# Nanobody substitutions against a staphylococcal DUF309 protein

The target was a DUF309 domain-containing protein from Staphylococcus.

Target sequence: MHQQLIEFYVQFHQKQHYFLCHDILEDAWKAQASFTKEDPVVALILIATGCYHHRRGNFAGAHRSYKKALNTIRQHDEATYKDLGVKYHQFEVLLIQLIASTERKQCFTPIVIPLTHKMLENILTHYPNYHILTTVTASPYILHHHKLRNRDEVIEARMQALQNKKR

Starting nanobody, numbered sequentially rather than by an antibody scheme: EVQLVESGGGLVQAGGSLRLSCAASGFDFDLVFVTWYRQAPGKEREWVAAISSEGTTNYADSVKGRFTISRDNSKNTVYLQMNSLKPEDTAVYYCNVKDLSPRVGINTYWGQGTQVTVSS

Predicted structure:
């Protein structure tokens, strides 16, 4: 799962491709011999789902996903989330803020997951051009991926991610 | 408060060597990821070499075996040893520091660049 976490964070922060982010970790999560909805990685899947809904203006869907993510991280400890490359306490603060934002129906702004120093270095080692996109992406492909329901575009997005990794 | 100063550029004949330095003051050097980039006239800036806070190195395919990146934390300095230089290595070389000290995200800093010219 280590390589999938790197790819998730790159797609989440640099591309804001939340649909692909969800698929990357959901696939890795379900490939485990034993998986449950209480698994710590599910919180990362849920924040990607939440951001997907929030950006589309689906505040109710975003709120549910962020609340489930918060409940998930609260069932685990700091060491567990450190192994996923996440600063636990800052992540909890972020989720609380996101829940409040959706309750107030505030427009989506780009999210930065609080990553550990070690995870940031792992990302930069594999993707030296990694950067955090601080404005909402203008990419129509990324913004409207879900509306097409065409698997060719999902396959194309995965192929793009693999090509960026080979760079 | 923070400063990046590149040095060591110049004119050299093909097959020669240069050593670039990036002196990075105002950083906690245990929390920086340092990268060398280069940009030739009319081309996009390209990644060359990187070194992590723990000393892990990585290189672009075009420079592997010829360039060596290293760091000296006591001097807050990163070096790029460039051997077997070719005319296609001619570019402005930029030091890039990614500061990992923020609670969330990273801060990125660029040097002003140092010219490397390799004559045939």
């Amino acid at each position: 799962m280590h390589q999938q976490l790197i790819e998730f964070y790159v797609q989440f922060h640099q591309k804001q491709h939340y649909f692909l982010c969800h698929d990357i970790l959901e696939d890795a999560w379900k490939a485990q011999a034993s998986f449950t909805k209480e698994d710590p990685v599910v919180a990362l899947i849920l924040i990607a789902t939440g951001c997907y809904h929030h950006r589309r203006g689906n505040f109710a869907g975003a709120h549910r996903s962020y609340k489930k993510a918060l409940n998930t991280i609260r069932q685990h400890d700091e060491a567990t989330y450190k192994d996923l490359g996440v600063k636990y306490h800052q992540f909890e603060v972020l989720l609380i803020q996101l829940i409040a934002s959706t309750e107030r129906k505030q427009c989506f702004t780009p999210i930065v997951i609080p990553l550990t120093h070690k995870m940031l270095e792992n990302i930069l080692t594999h993707y030296p051009n990694y950067h955090i996109l601080t404005t909402v992406t203008a990419s129509p492909y990324i913004l409207h991926h879900h509306k097409l329901r065409n698997r060719d575009e999902v396959i194309e997005a995965r192929m793009q991610a693999l090509q960026n990794k080979k760079r | 408060e923070v400063q990046l100063v590149e040095s060591g550029g110049g004119l050299v004949q093909a097959g020669g060597s240069l050593r670039l330095s990036c002196a990075a003051s105002g950083f906690d050097f245990d929390l920086v990821f340092v990268t060398w980039y280069r940009q030739a006239p009319g081309k996009e800036r390209e990644w060359v070499a990187a070194i992590s806070s723990e000393g892990t190195t990585n290189y672009a395919d075009s420079v592997k075996g010829r360039f060596t990146i290293s760091r000296d934390n006591s001097k807050n300095t990163v070096y790029l040893q460039m051997n077997s230089l070719k005319p296609e290595d001619t570019a402005v070389y930029y030091c890039n520091v990614k500061d990992l000290s923020p609670r969330v995200g990273i801060n990125t800093y660029w040097g002003q660049g140092t010219q490397v010219t390799v004559s045939s």

Nothing was measured at the bench; all structures and outcomes are computational predictions.

## 1. G105A

Binder G105, in CDR3, lay just within reach of target V112, L120 and I132. When introduced into the starting design, G105A was predicted to impair binding severely.

The candidate could not be placed confidently on the target. The loop may need a backbone shape that glycine adopts more easily than other residues. The starting sequence remained the working design.

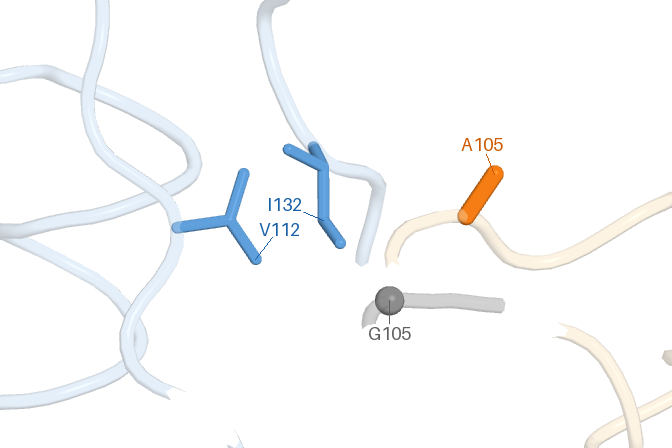
G105A, with the old residue in gray, the new side chain in orange and target V112 and I132 in blue. Here and below, any dashes link polar atoms that lie close in one sampled model; a bond that most other predictions lack is treated as absent in the text.

## 2. F33G

Binder F33, in CDR1, rested against the helical target residues L124 and T125. Under F33G, the modelled interaction was strongly disfavoured.

No reliable binding arrangement emerged. Removing the ring probably cost a nonpolar surface covering the helix, and glycine may also have loosened the backbone. F33 was kept.

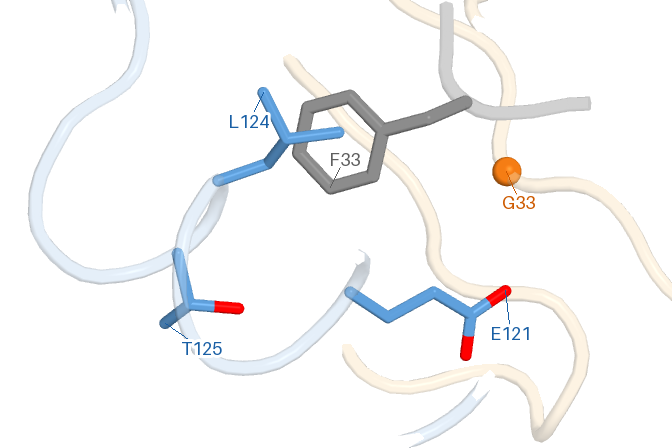
F33G beside target E121, L124 and T125.

## 3. R103Y/V104L

In the binder's CDR3, the backbone of R103 hydrogen-bonded to target K87, while V104 packed against target V112 and P114. For R103Y/V104L, predicted binding improved, and this candidate became the working design.

Y103 packed against target Q90 without the K87 bond, and L104 lay on target P114. Elsewhere, binder A50 gained contact with target P128. Better packing by the loop was a plausible cause, though this comparison could not divide the credit between the substitutions.

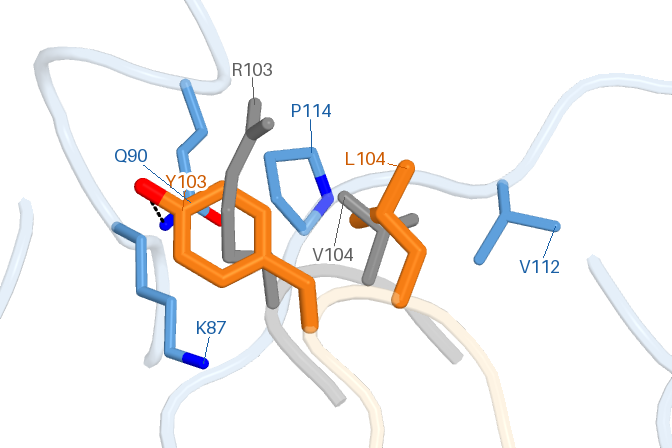
R103Y/V104L with target K87, Q90, V112 and P114.

## 4. L31D/K98Q

Binder L31, in CDR1, touched target H117. Binder K98, in CDR3, lay along target L124 and hydrogen-bonded to the backbone of target P128. L31D/K98Q sharply reduced predicted affinity and was dropped.

The complex was too uncertain for contacts to be assigned. Aspartate put a charge where leucine had packed, and glutamine removed lysine's charge and some of its reach. Either could have been responsible.

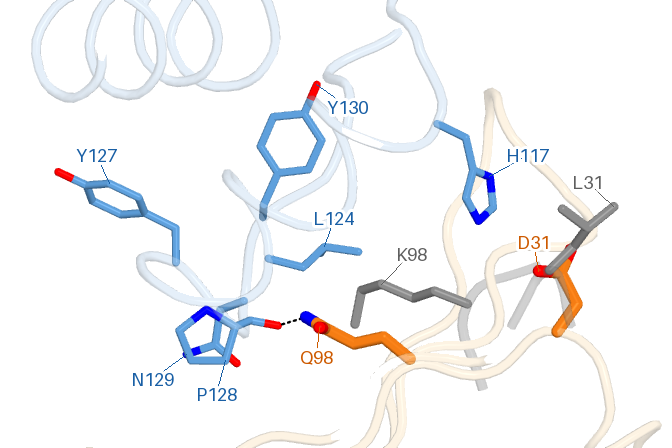
L31D/K98Q with target H117, L124 and Y127 through Y130.

## 5. L31A/L100M

Binder L31 leaned on target H117, while L100, in CDR3, bonded to that histidine through its own backbone and packed against target E121. The computed verdict on L31A/L100M was strongly detrimental.

No dependable placement was found. A shorter side chain at 31 or a more flexible one at 100 might have weakened the fit along the target helix, but their effects were not separated. Both leucines stayed.

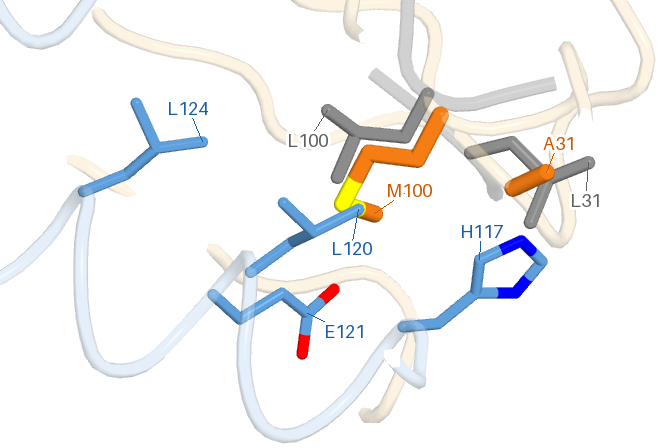
L31A/L100M with target H117, L120, E121 and L124.

## 6. Y103R

Binder Y103 sat against target Q90, and Y103R restored the original arginine while keeping L104. With this substitution, the binder was expected to bind much less strongly, so Y103 was retained.

R103 only grazed target K87 and Q90. Binder F33 and N58 also lost their contacts with target T125, and binder A50 left target P128. Arginine probably packed less well here, and its positive charge may have been unwelcome near K87.

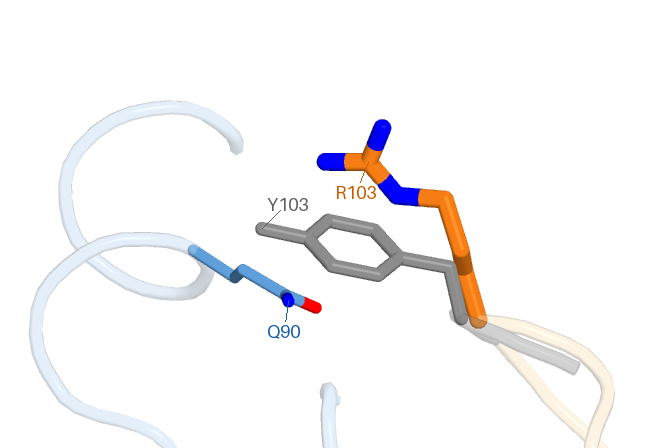
Y103R next to target Q90.

## 7. G105D/I106W

In CDR3, binder G105 brushed target V112 and I132, and binder I106 nestled against target L120 and Y130. Introduced together, G105D/I106W greatly impaired modelled binding and were not carried forward.

D105 found no stable partner. W106 kept the isoleucine's partners and reached target I132, while binder N58 and L100 gained packing on target T125 and L124, respectively. Binder L104, however, lost target P114. The added bulk or the loss of glycine may have distorted the loop at a cost that the new contacts did not repay.

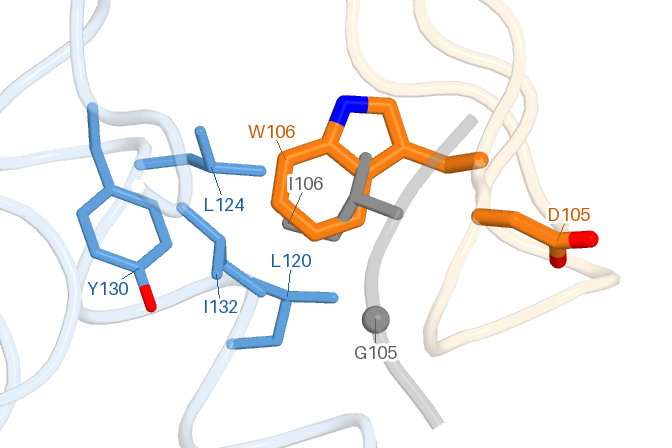
G105D/I106W with target L120, L124, Y130 and I132.

## 8. L104V

Binder L104 rested on P114 in a target loop. Under L104V, the predicted interaction was essentially unaffected, and the working design kept leucine.

Valine packed against target V112 instead, suggesting that either aliphatic side chain could serve this nonpolar patch. Because the candidate differed from the start only by R103Y, it also pointed to position 103 as the source of candidate 3's gain.

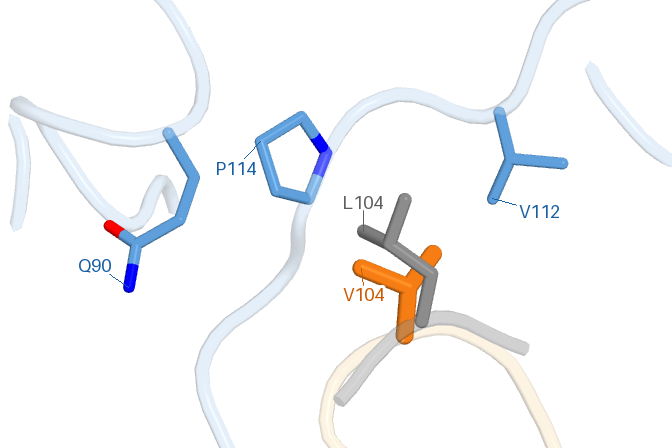
L104V with target Q90, V112 and P114.

## 9. T108N

Binder T108, late in CDR3, had no persistent contact with the target. For T108N, computed binding deteriorated, and threonine stayed.

N108 likewise had no steady partner, but binder I106 lost its packing against target L120. The effect was presumably indirect: beta-branched threonine favours an extended backbone and may have helped to position I106.

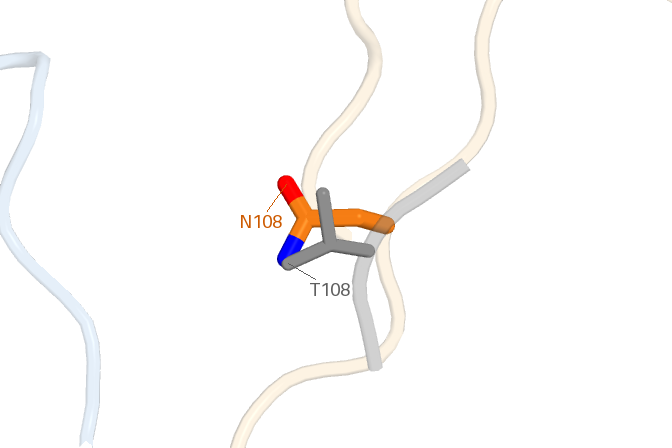
T108N, with no target residue near enough to be drawn.

## 10. G105D

G105D was next made alone, at the binder glycine that skimmed target V112 and I132. The substitution reduced predicted affinity and was set aside.

D105 made no lasting target contact, although binder L100 gained one with target L124. Both alanine and aspartate had now fared worse than glycine, consistent with a backbone preference. The milder loss than in candidate 7 suggested that I106W had added its own penalty there.

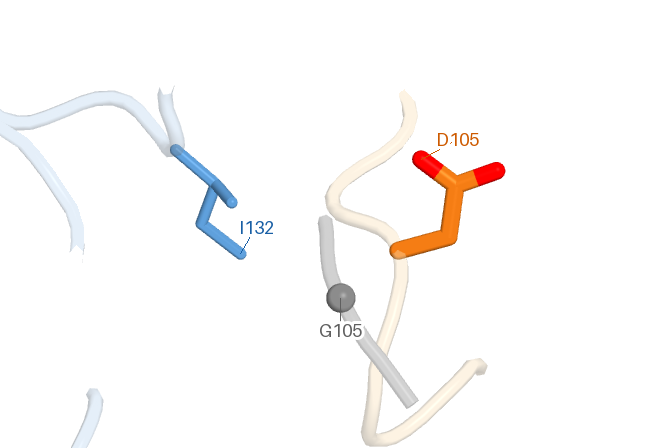
G105D near target I132.

## 11. S52T

Binder S52, in CDR2, made only glancing contact with target E121 and T125. S52T was evaluated, and the predicted effect was highly detrimental.

T52 packed against E121, binder N58 gained packing on T125, and binder E54 no longer sat close to the like-charged E121. Binder A50 lost target P128. These mostly favourable-looking changes did not explain so large a loss, though the extra methyl group may have shifted how CDR2 sat on the helix. Serine was kept.

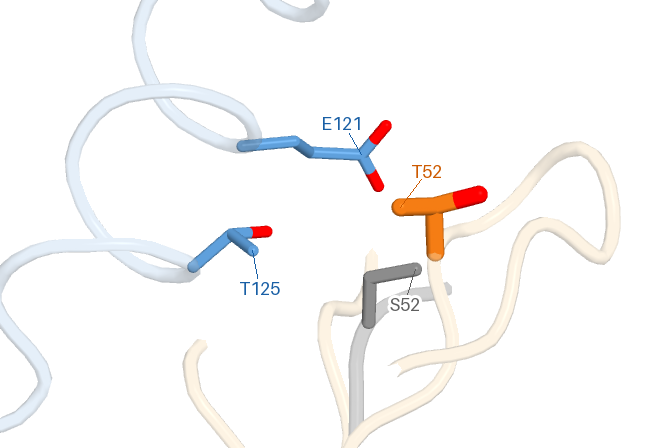
S52T beside target E121 and T125.

## 12. V32N

Binder V32, in CDR1, scarcely reached target E121. Edited by V32N, the binder was predicted to bind far less strongly, and the working design was unchanged.

The candidate had no trustworthy docked position. With so little direct contact to lose, valine may have mattered as nonpolar support for CDR1, a role that asparagine would fill poorly.

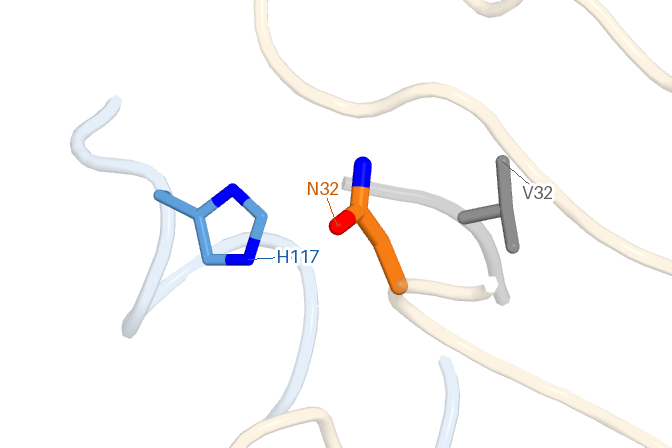
V32N with target H117.

## 13. F33N

The ring of binder F33 covered target L124 and T125. When placed in the working design, F33N badly impaired predicted binding and was discarded.

As with glycine, the binding geometry was uncertain. Neither removing the side chain nor supplying a small polar one was tolerated, which suggested a need for a large hydrophobic group here.

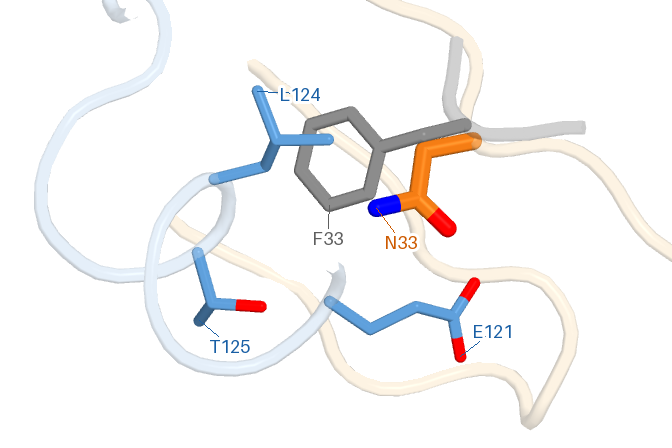
F33N laid onto the earlier design's pose, with target E121, L124 and T125.

## 14. Y103V

Binder Y103 packed against Q90 on a target helix. Under Y103V, the modelled interaction was favoured, and the candidate became the working design.

V103 kept the Q90 contact, and its backbone recovered the hydrogen bond to target K87. An aromatic ring was evidently unnecessary. A compact, uncharged side chain seemed to allow the packing and the bond together, which neither arginine nor tyrosine had done.

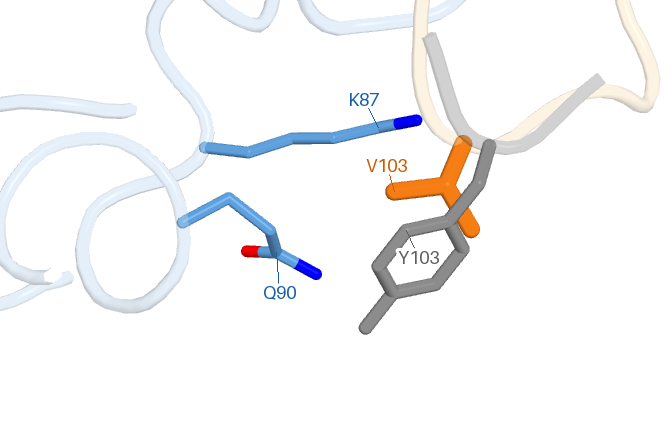
Y103V with target K87 and Q90.

## 15. K98R

Binder K98 ran along target L124 and donated a hydrogen bond to the backbone of target P128. For K98R, predicted binding improved, and the substitution joined the working design.

R98 preserved both interactions and added a bond to the backbone of target Y130. Its broad guanidinium group probably bridged carbonyls in this loop more effectively than lysine's amine, while keeping the positive charge and aliphatic stem.

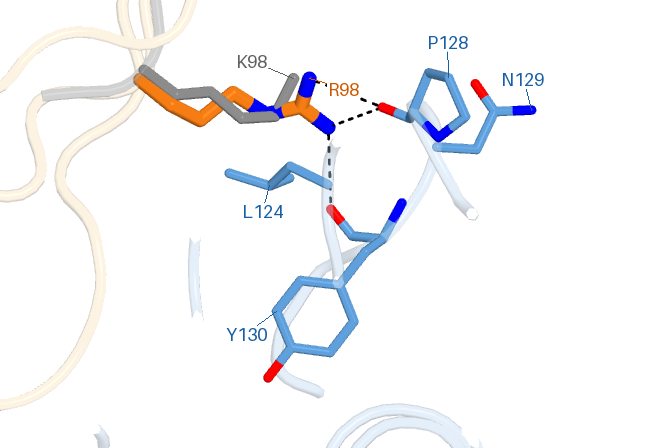
K98R with target L124, P128, N129 and Y130.

## 16. N58T/R98K

Binder N58, in CDR2, hydrogen-bonded to the backbone of target T125. Binder R98 packed against target L124 and bonded to the backbone at P128 and Y130. N58T/R98K lowered computed affinity and was not adopted.

T58 touched T125 without the hydrogen bond, and K98 lacked the bond to Y130. Reversing the preceding gain could have accounted for the decline, so the effect of N58T itself remained unclear.

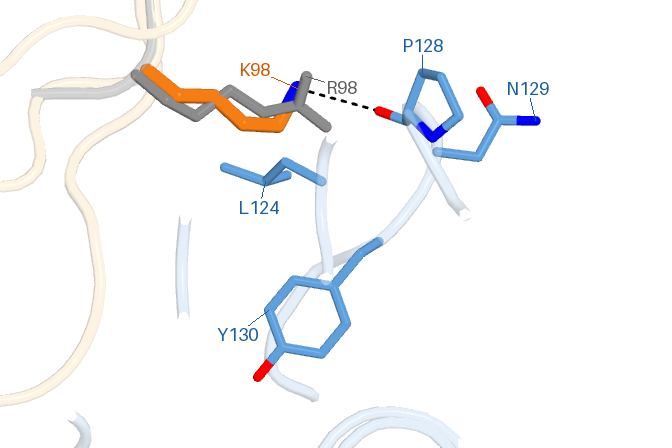
The R98K substitution with target L124, P128, N129 and Y130.

## The final design and what the target favours

Candidate 15 was the best design overall. It carried K98R/R103V/V104L relative to the start, was predicted to be far better, and had a confidently modelled interface.

Final sequence: EVQLVESGGGLVQAGGSLRLSCAASGFDFDLVFVTWYRQAPGKEREWVAAISSEGTTNYADSVKGRFTISRDNSKNTVYLQMNSLKPEDTAVYYCNVRDLSPVLGINTYWGQGTQVTVSS

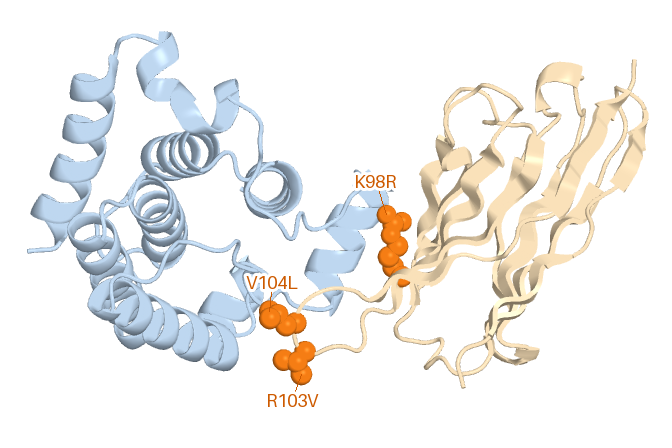
The whole final complex, with the target in pale blue, the binder in pale orange and side chains that differ from the start as orange spheres.

The predictions favoured hydrophobic cover along the target helix from H117 to T125, supplied by binder L31, F33, L100 and I106. The evidence was clearest for a large nonpolar side chain at 33, since the others were changed only in pairs. At binder position 104, leucine and valine suited the target's V112 and P114 patch about equally.

Hydrogen bonds to the target backbone complemented this packing. Arginine was preferred to lysine at binder position 98, where it reached both P128 and Y130. At binder position 103, valine did best, packing on target Q90 while its own backbone bonded to target K87. Binder Y37 bonded to target P128 and N129, binder W47 and A50 packed against that proline, and binder S53 and N58 bonded to target E121 and T125, respectively, although none of these was varied alone.

The predictions argued against arginine at binder position 103, glycine or a small polar residue at 33, and probably tryptophan at 106. They also favoured preserving binder V32, S52, G105 and T108, which had little or no contact with the target but where even modest changes weakened predicted binding.